# Mutating a minibinder against the heme-degrading monooxygenase HmoA

Target, HmoA from Actinomycetes (possibly one domain of the protein): MALEIALIDVVAGQEEAFEAAYREARRQLTAAGALSIRMTRGIETPTRFVLLVEWDSVETHEAFRAGEGFPIWRGLIGPHFANAPHVEHFNDVEG

Starting minibinder, 78 residues: MEEIVMEVFGITKEELESAKKVYEKHRDDFRKAFKKAGFEFKSKKAEEIFLRGAYVLASKPDEDFFEKLKLANKLLNQ

Predicted starting complex, target first:
């Protein structure tokens, strides 16, 4: 299991539109095999969002990026980006 | 119009044509999302070319995606 973290800055004033676009676009992630999806909005900085997606592997996420759904996902939410998102993957720390 | 989209997005006419079938499956979703993001178009033809180009651009590892969208839209509205 790999946890994807995407740090997303949204254009000021477009936060609610971004959230609506996310609700529409998230089906592309589930169709690609996302095990869980959380979108969170910053409390201190409400224009900043963190997306958390569980994939069974980094390879599954890469397959999504190579598939038909990725440009749909990016095209629906991307118009609201203030800058390029920062994306990384993490393993669980057991214990 | 195509020339602006091709030049700003750095995409080819062949890419725009090849994306048509997939884009059409999602046209309404793209139109709605971009309108909510404040993108406006002078004509349906300008909208079609822009949104289809945006689909092509979205499929690429491009760090300037949102900046290129804003620039192309500004130029199309001049």
């Amino acid at each position: 299991m790999a946890l994807e973290i995407a740090l997303i800055d949204v254009v000021a004033g477009q936060e609610e539109a971004f959230e609506a676009a996310y609700r529409e676009a998230r089906r592309q992630l589930t169709a690609a095999g996302a095990l869980s999806i959380r979108m969170t909005r910053g409390i201190e900085t409400p224009t900043r969002f963190v997306l958390l997606v569980e994939w069974d592997s980094v390879e599954t996420h890469e397959a999504f990026r190579a598939g038909e759904g990725f440009p749909i996902w990016r095209g629906l939410i991307g118009p609201h980006f203030a800058n390029a998102p920062h994306v990384e993957h993490f393993n669980d720390v057991e214990g | 119009m195509e020339e602006i989209v091709m030049e700003v997005f750095g995409i080819t006419k062949e890419e725009l044509e090849s994306a048509k079938k997939v884009y059409e499956k999602h046209r309404d979703d793209f139109r709605k999302a971009f309108k909510k993001a404040g993108f406006e178009f002078k004509s349906k033809k300008a909208e079609e070319i822009f949104l289809r180009g945006a689909y092509v651009l979205a499929s690429k590892p491009d760090e300037d995606f949102f900046e290129k969208l804003k620039l192309a839209n500004k130029l199309l509205n001049q």

The site was mostly helical. It centred on the target's Phe70 to His80, with the helix carrying Ala17 and Glu24 alongside. The binder met it with helices 2, 3 and 4 and the loop before helix 4. All structures, and every verdict on whether a mutation helped, hurt or left binding alone, were computed rather than measured.

## Ala33Ser

Following Ala33Ser, the complex was predicted to be far more stable. Alanine, in binder helix 2, had only rested against target Leu76. Serine kept that contact and added hydrogen bonds to the Leu76 backbone and to His80, probably because its hydroxyl reached both with little added bulk. The mutation was kept.

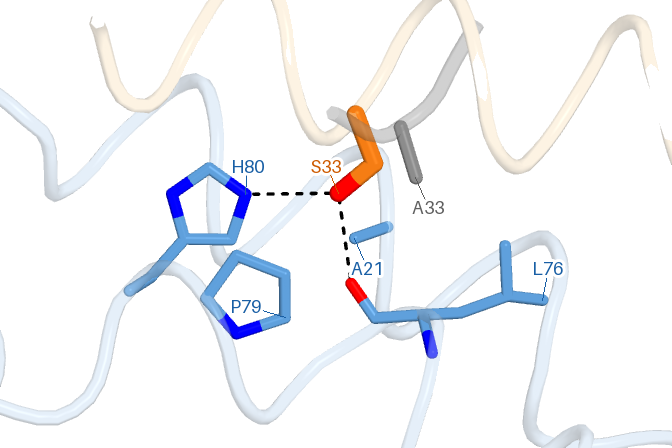
Ala33Ser with the old side chain in gray, the new one in orange, and target Ala21, Leu76, Pro79 and His80 in blue. These views use one predicted model apiece and draw its polar contacts as dashes; the discussion ignores those that don't recur across predictions.

## Lys60Arg

The predicted call on Lys60Arg was no real effect on binding. This helix 3 residue hydrogen-bonded to target Arg74 through backbone both before and after, which likely made the choice of positive side chain unimportant. Lysine stayed.

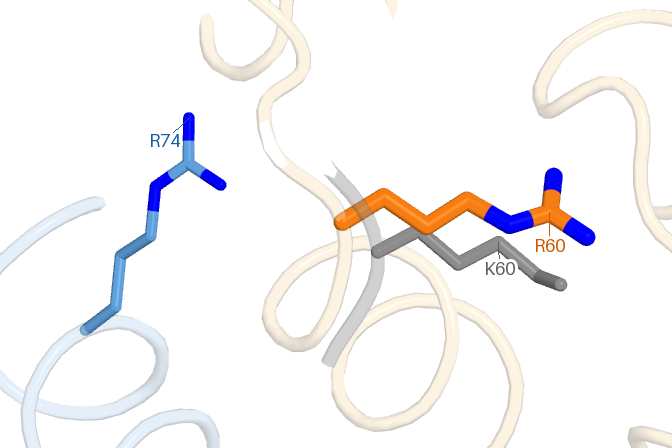
Lys60Arg beside target Arg74.

## Ser33Asn

The Ser33Asn variant was expected to bind far less tightly than the best design so far. Asparagine still touched target Leu76 but made neither of serine's hydrogen bonds, and binder Tyr55 came off target Ile72. Polarity alone was evidently not enough, since the longer amide seemed to have the wrong geometry. Serine stayed.

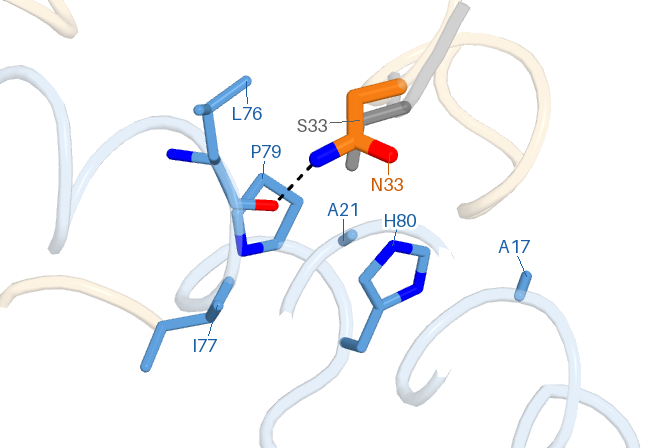
Ser33Asn with target Leu76, Pro79 and His80 among its neighbours.

## Ala37Pro

Ala37Pro brought no clear change in computed binding. Alanine, in helix 2, had lain against target Pro79 and made a backbone hydrogen bond to Gln14. Proline held no lasting contact, and the binder shifted. Its Asp29 and Lys32 formed salt bridges with target Arg27 and Glu24, perhaps offsetting the packing lost by binder His26 and Phe30. Alanine stayed.

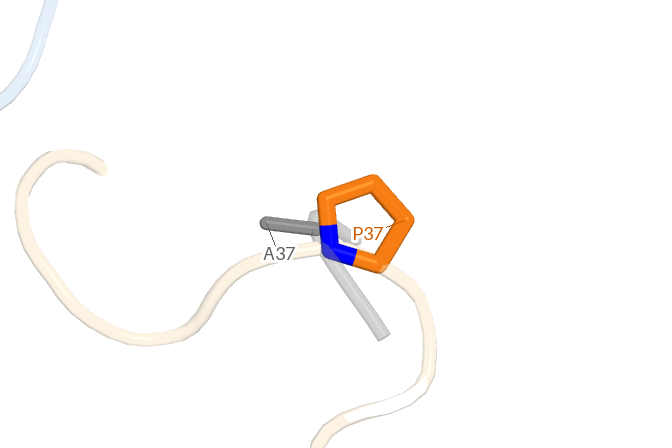
Ala37Pro with the old binder laid onto the new pose and no target residue near enough to draw.

## Ala37Asn

After Ala37Asn, the modelled complex was far less stable, and the binder could not be placed reliably. The larger, polar amide may not have fitted where alanine's methyl group met target Pro79. It was discarded.

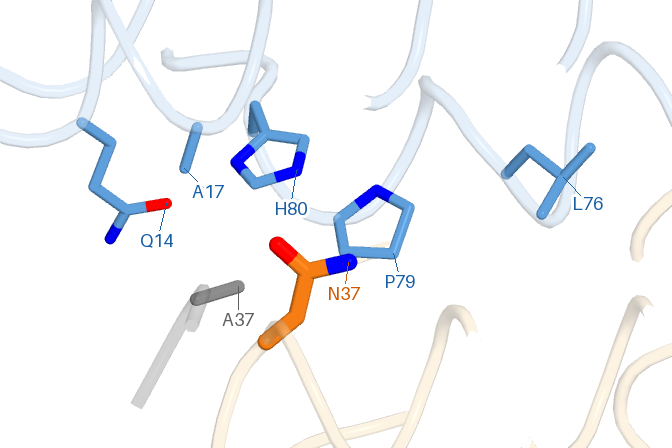
Ala37Asn near target Gln14, Pro79 and His80.

## Ala37Lys

For Ala37Lys, the prediction was a large loss of binding. No trustworthy pose emerged, so new contacts could not be read. A long, charged side chain plausibly crowded the same spot by target Pro79, and alanine stayed.

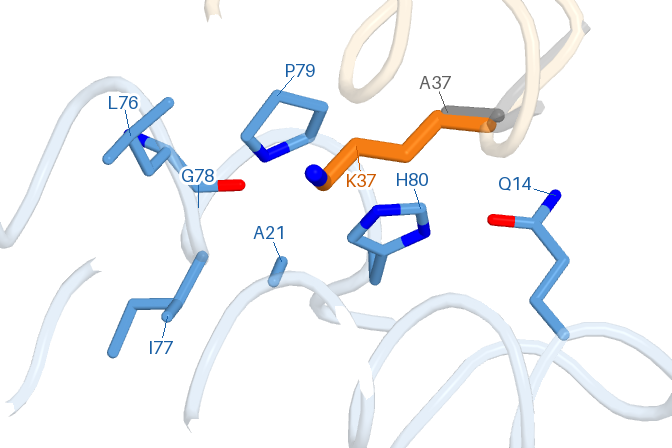
Ala37Lys laid onto the earlier design's pose, near target Gln14, Pro79 and His80.

## Phe65Asn

The Phe65Asn variant was predicted to bind about as tightly as the best design so far. The ring, in binder helix 4, had leaned on target Arg74 and Gly78, whereas asparagine only grazed Arg74. Binder Ala58 also lost its backbone hydrogen bond to Arg74. These contacts apparently contributed little, but with nothing gained, phenylalanine stayed.

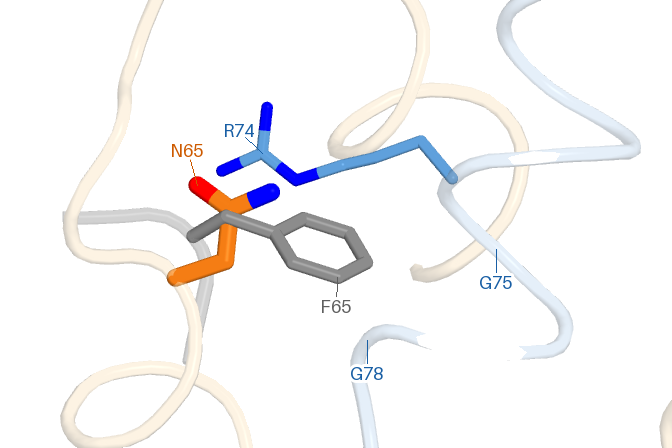
Phe65Asn beside target Arg74, Gly75 and Gly78.

## Phe30Met and Lys60Asp

Making Phe30Met and Lys60Asp together caused a steep decline in computed binding and left the pose uncertain. Phe30, in helix 2, had covered target Ile72, Gly75 and Leu76, a nonpolar patch that flexible methionine might fill less well. Lys60Asp reversed a charge beside target Arg74. Either could have been responsible, and neither was kept.

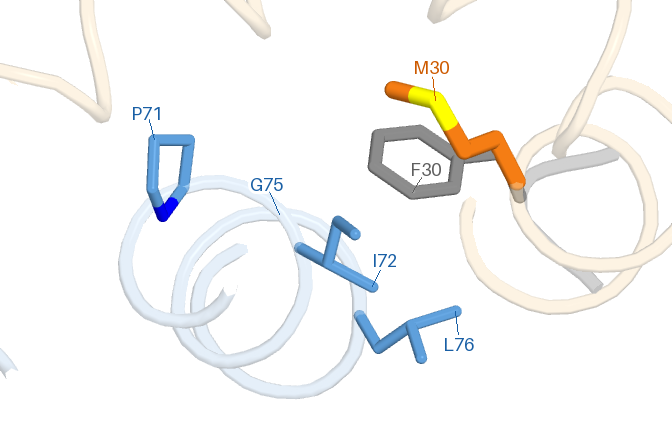
Phe30Met with target Pro71, Ile72, Gly75 and Leu76.

## Tyr55Arg

With Tyr55Arg, the complex was predicted to be far less stable, with no dependable pose. The tyrosine, in helix 3, had lain across target Pro71 and Ile72. That greasy surface probably suited an aromatic ring much better than a charged group that is costly to bury. Tyrosine stayed.

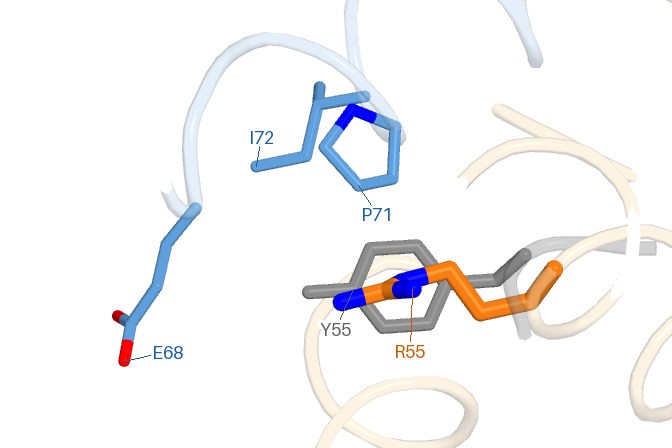
Tyr55Arg near target Glu68, Pro71 and Ile72.

## Asp62Asn

The computed verdict on Asp62Asn was essentially unchanged binding. This loop residue kept its backbone hydrogen bond to target Arg74, suggesting that its negative charge was dispensable. Aspartate stayed.

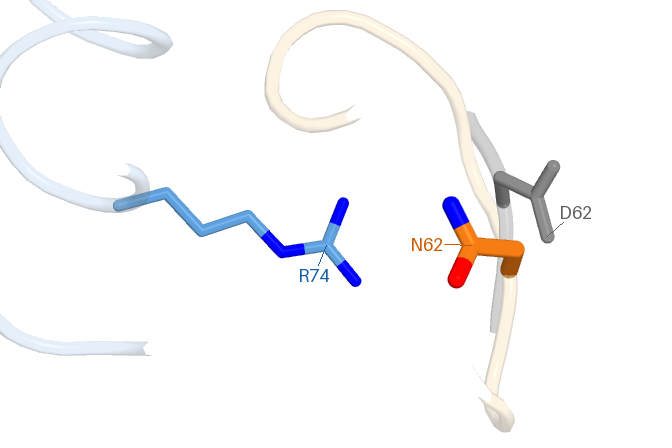
Asp62Asn beside target Arg74.

## Phe34Tyr

The Phe34Tyr variant was expected to bind more tightly than the best design so far. The helix 2 ring stayed on target Pro79, now also touched Gly75, and hydrogen-bonded to the Gly75 backbone. Glycine leaves the main chain exposed, which likely suited the added hydroxyl. Binder Leu69 also reached Pro79, while binder Phe65 left Arg74. Tyr34 was carried forward with Ser33.

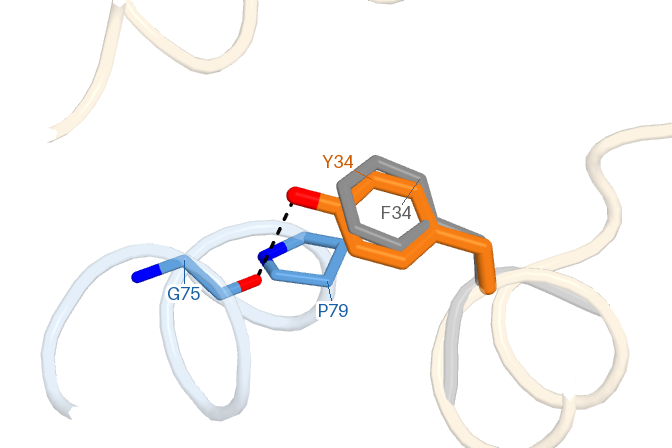
Phe34Tyr against target Gly75 and Pro79.

## Pro61Asp

Pro61Asp left predicted binding about where it was. The loop proline had made no consistent contact, while aspartate formed salt bridges with target Arg65 and Arg74 and touched Phe70. However, binder Ala58 and Lys60 lost their backbone hydrogen bonds to Arg74, so gains and losses may have cancelled. It was not adopted on its own.

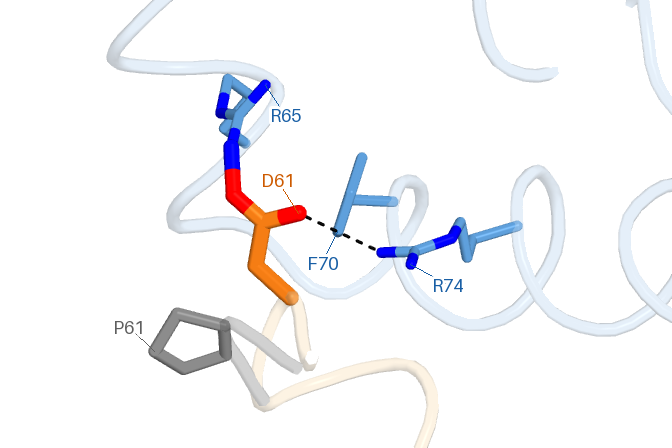
Pro61Asp with target Arg65, Phe70 and Arg74.

## Ala37Met

Following Ala37Met, the modelled complex was far less stable and had no reliable pose. Nonpolar methionine thus fared like asparagine and lysine, which pointed to limited room near target Pro79. Compact proline had been tolerated, though only with a shifted binder. Alanine stayed.

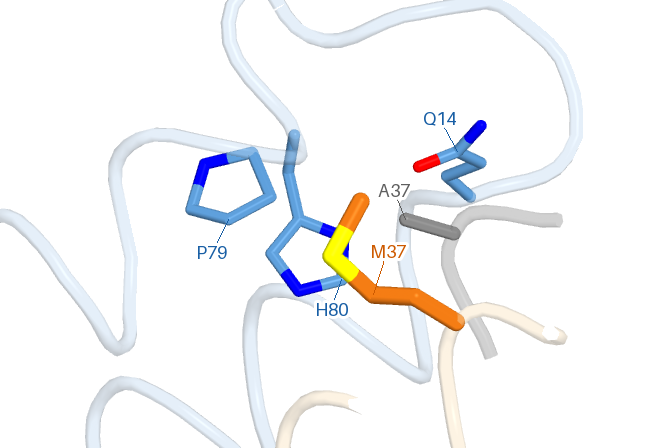
Ala37Met near target Gln14, Pro79 and His80.

## Phe30Tyr and Ser33Arg

The predicted call on Phe30Tyr with Ser33Arg was sharply reduced binding. Tyr30 hydrogen-bonded to the backbone of target Pro71 but lost Ile72. Arg33 reached across to target Ala20 and Ala21, bonding to the Ala17 backbone and forming a salt bridge with Glu24.

Serine's hydrogen bonds to target Leu76 and His80 were gone, and binder Asp29, Lys36 and Leu69 lost packing. The new contacts apparently could not compensate, though the blame could not be divided. Both mutations were dropped.

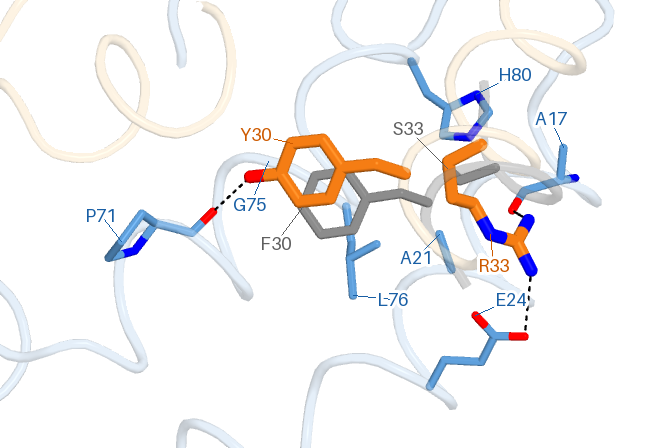
Ser33Arg and Phe30Tyr with target Ala17, Glu24, Pro71, Leu76 and His80.

## Asp29Ala and Pro61Asp

The variant combining Asp29Ala and Pro61Asp was predicted to bind more tightly than the best design so far. Asp29, in helix 2, had put a negative charge near target Glu24. Alanine removed it and nestled against Glu24 while keeping contact with Leu76.

Asp61 again paired with target Arg65 and Arg74 at the cost of the same backbone bonds. Since it had been neutral alone on this background, relief of repulsion at position 29 was the likelier cause, although Asp29Ala was never tried singly. Both were kept.

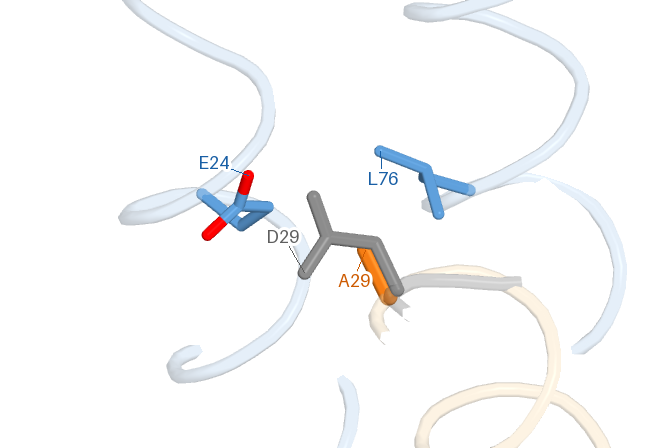
Asp29Ala beside target Glu24 and Leu76.

## Phe30Tyr and Tyr34Phe

Pairing Phe30Tyr with Tyr34Phe led to a decline in computed binding. Tyr30 again traded target Ile72 for a hydrogen bond to the Pro71 backbone, while Phe34 kept Pro79 but lost Gly75. Binder Ala29 came off target Glu24, although binder Ser33, Ala37 and Phe39 gained packing. Undoing the earlier gain at position 34 could account for the result, so the effect of Tyr30 remained unclear. Neither was kept.

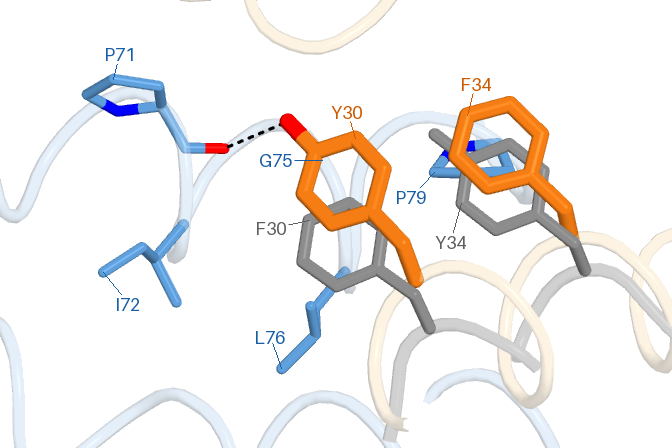
Phe30Tyr and Tyr34Phe with target Pro71, Ile72, Gly75, Leu76 and Pro79.

## Phe66Val

After Phe66Val, the complex was predicted to be more stable. The helix 4 phenylalanine had sat against target Pro79, whereas valine only brushed Gly78, Pro79 and Phe81. Those contacts did not explain the gain, though less bulk may have let the binder settle better. Valine was kept.

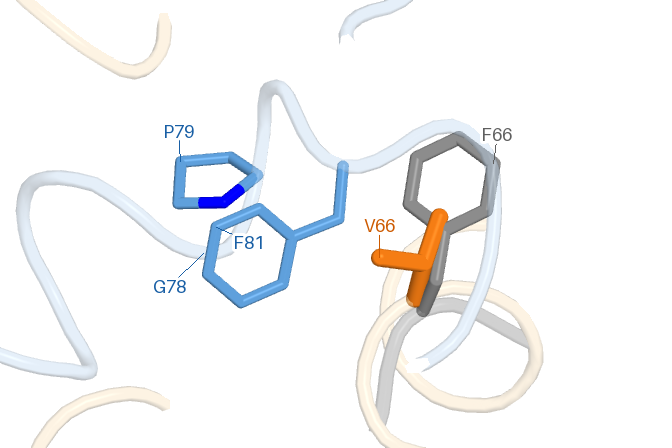
Phe66Val near target Gly78, Pro79 and Phe81.

## Lys36Ile and Asp62Ser

For Lys36Ile with Asp62Ser, the prediction was reduced binding. Position 36, in helix 2, still touched target Ala17, and position 62 kept its backbone hydrogen bond to Arg74. The unchanged contacts offered no explanation and did not single out either mutation. Both were dropped.

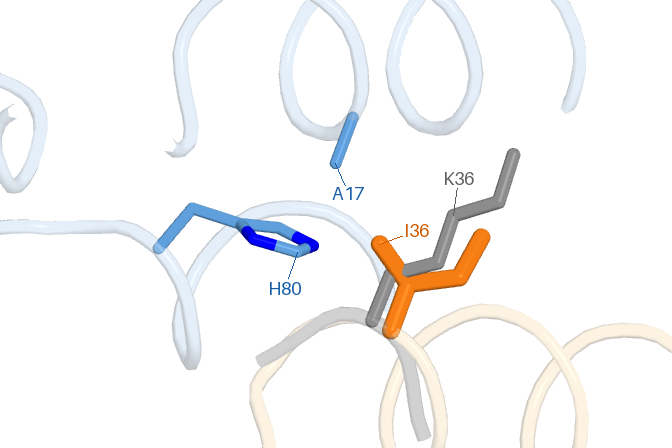
Lys36Ile near target Ala17 and His80.

## The best design and what HmoA wants

The best design carried Asp29Ala, Ala33Ser, Phe34Tyr, Pro61Asp and Phe66Val. It had a confidently modelled interface and was predicted to bind far better than the starting binder.

Final sequence: MEEIVMEVFGITKEELESAKKVYEKHRDAFRKSYKKAGFEFKSKKAEEIFLRGAYVLASKDDEDFVEKLKLANKLLNQ

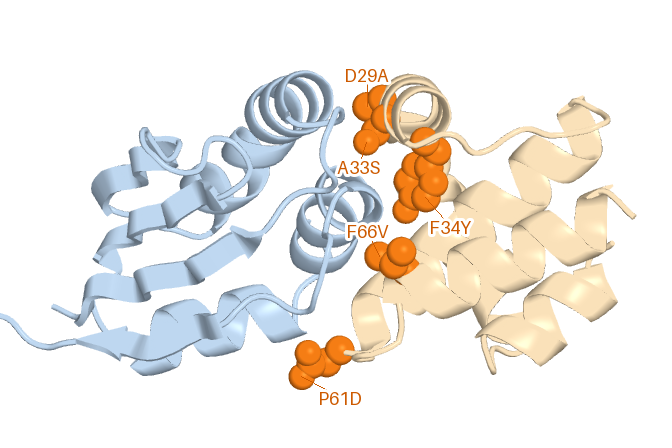
The final complex, with the target in pale blue, the binder in pale orange and side chains that differ from the start as orange spheres.

The predictions favored a nonpolar core over target Pro71, Ile72, Gly75 and Leu76, supplied by binder Phe30 and Tyr55. Arginine at 55 fared badly, and Phe30 was only ever replaced in pairs, all unfavorable. Around that core they favored well-placed hydroxyls: Ser33 for the target's Leu76 backbone and His80, and Tyr34 for its Gly75 backbone.

At the edges, they favored valine over phenylalanine at binder position 66, and alanine at 29, beside target Glu24, together with aspartate at 61, facing target Arg65 and Arg74. Binder positions 60, 62 and 65 each tolerated the single substitution tried there.

The main things to avoid, by these predictions, were side chains larger than serine at binder position 33, asparagine or long side chains at 37, a charge in place of the ring at 55, and probably a negative charge next to target Glu24.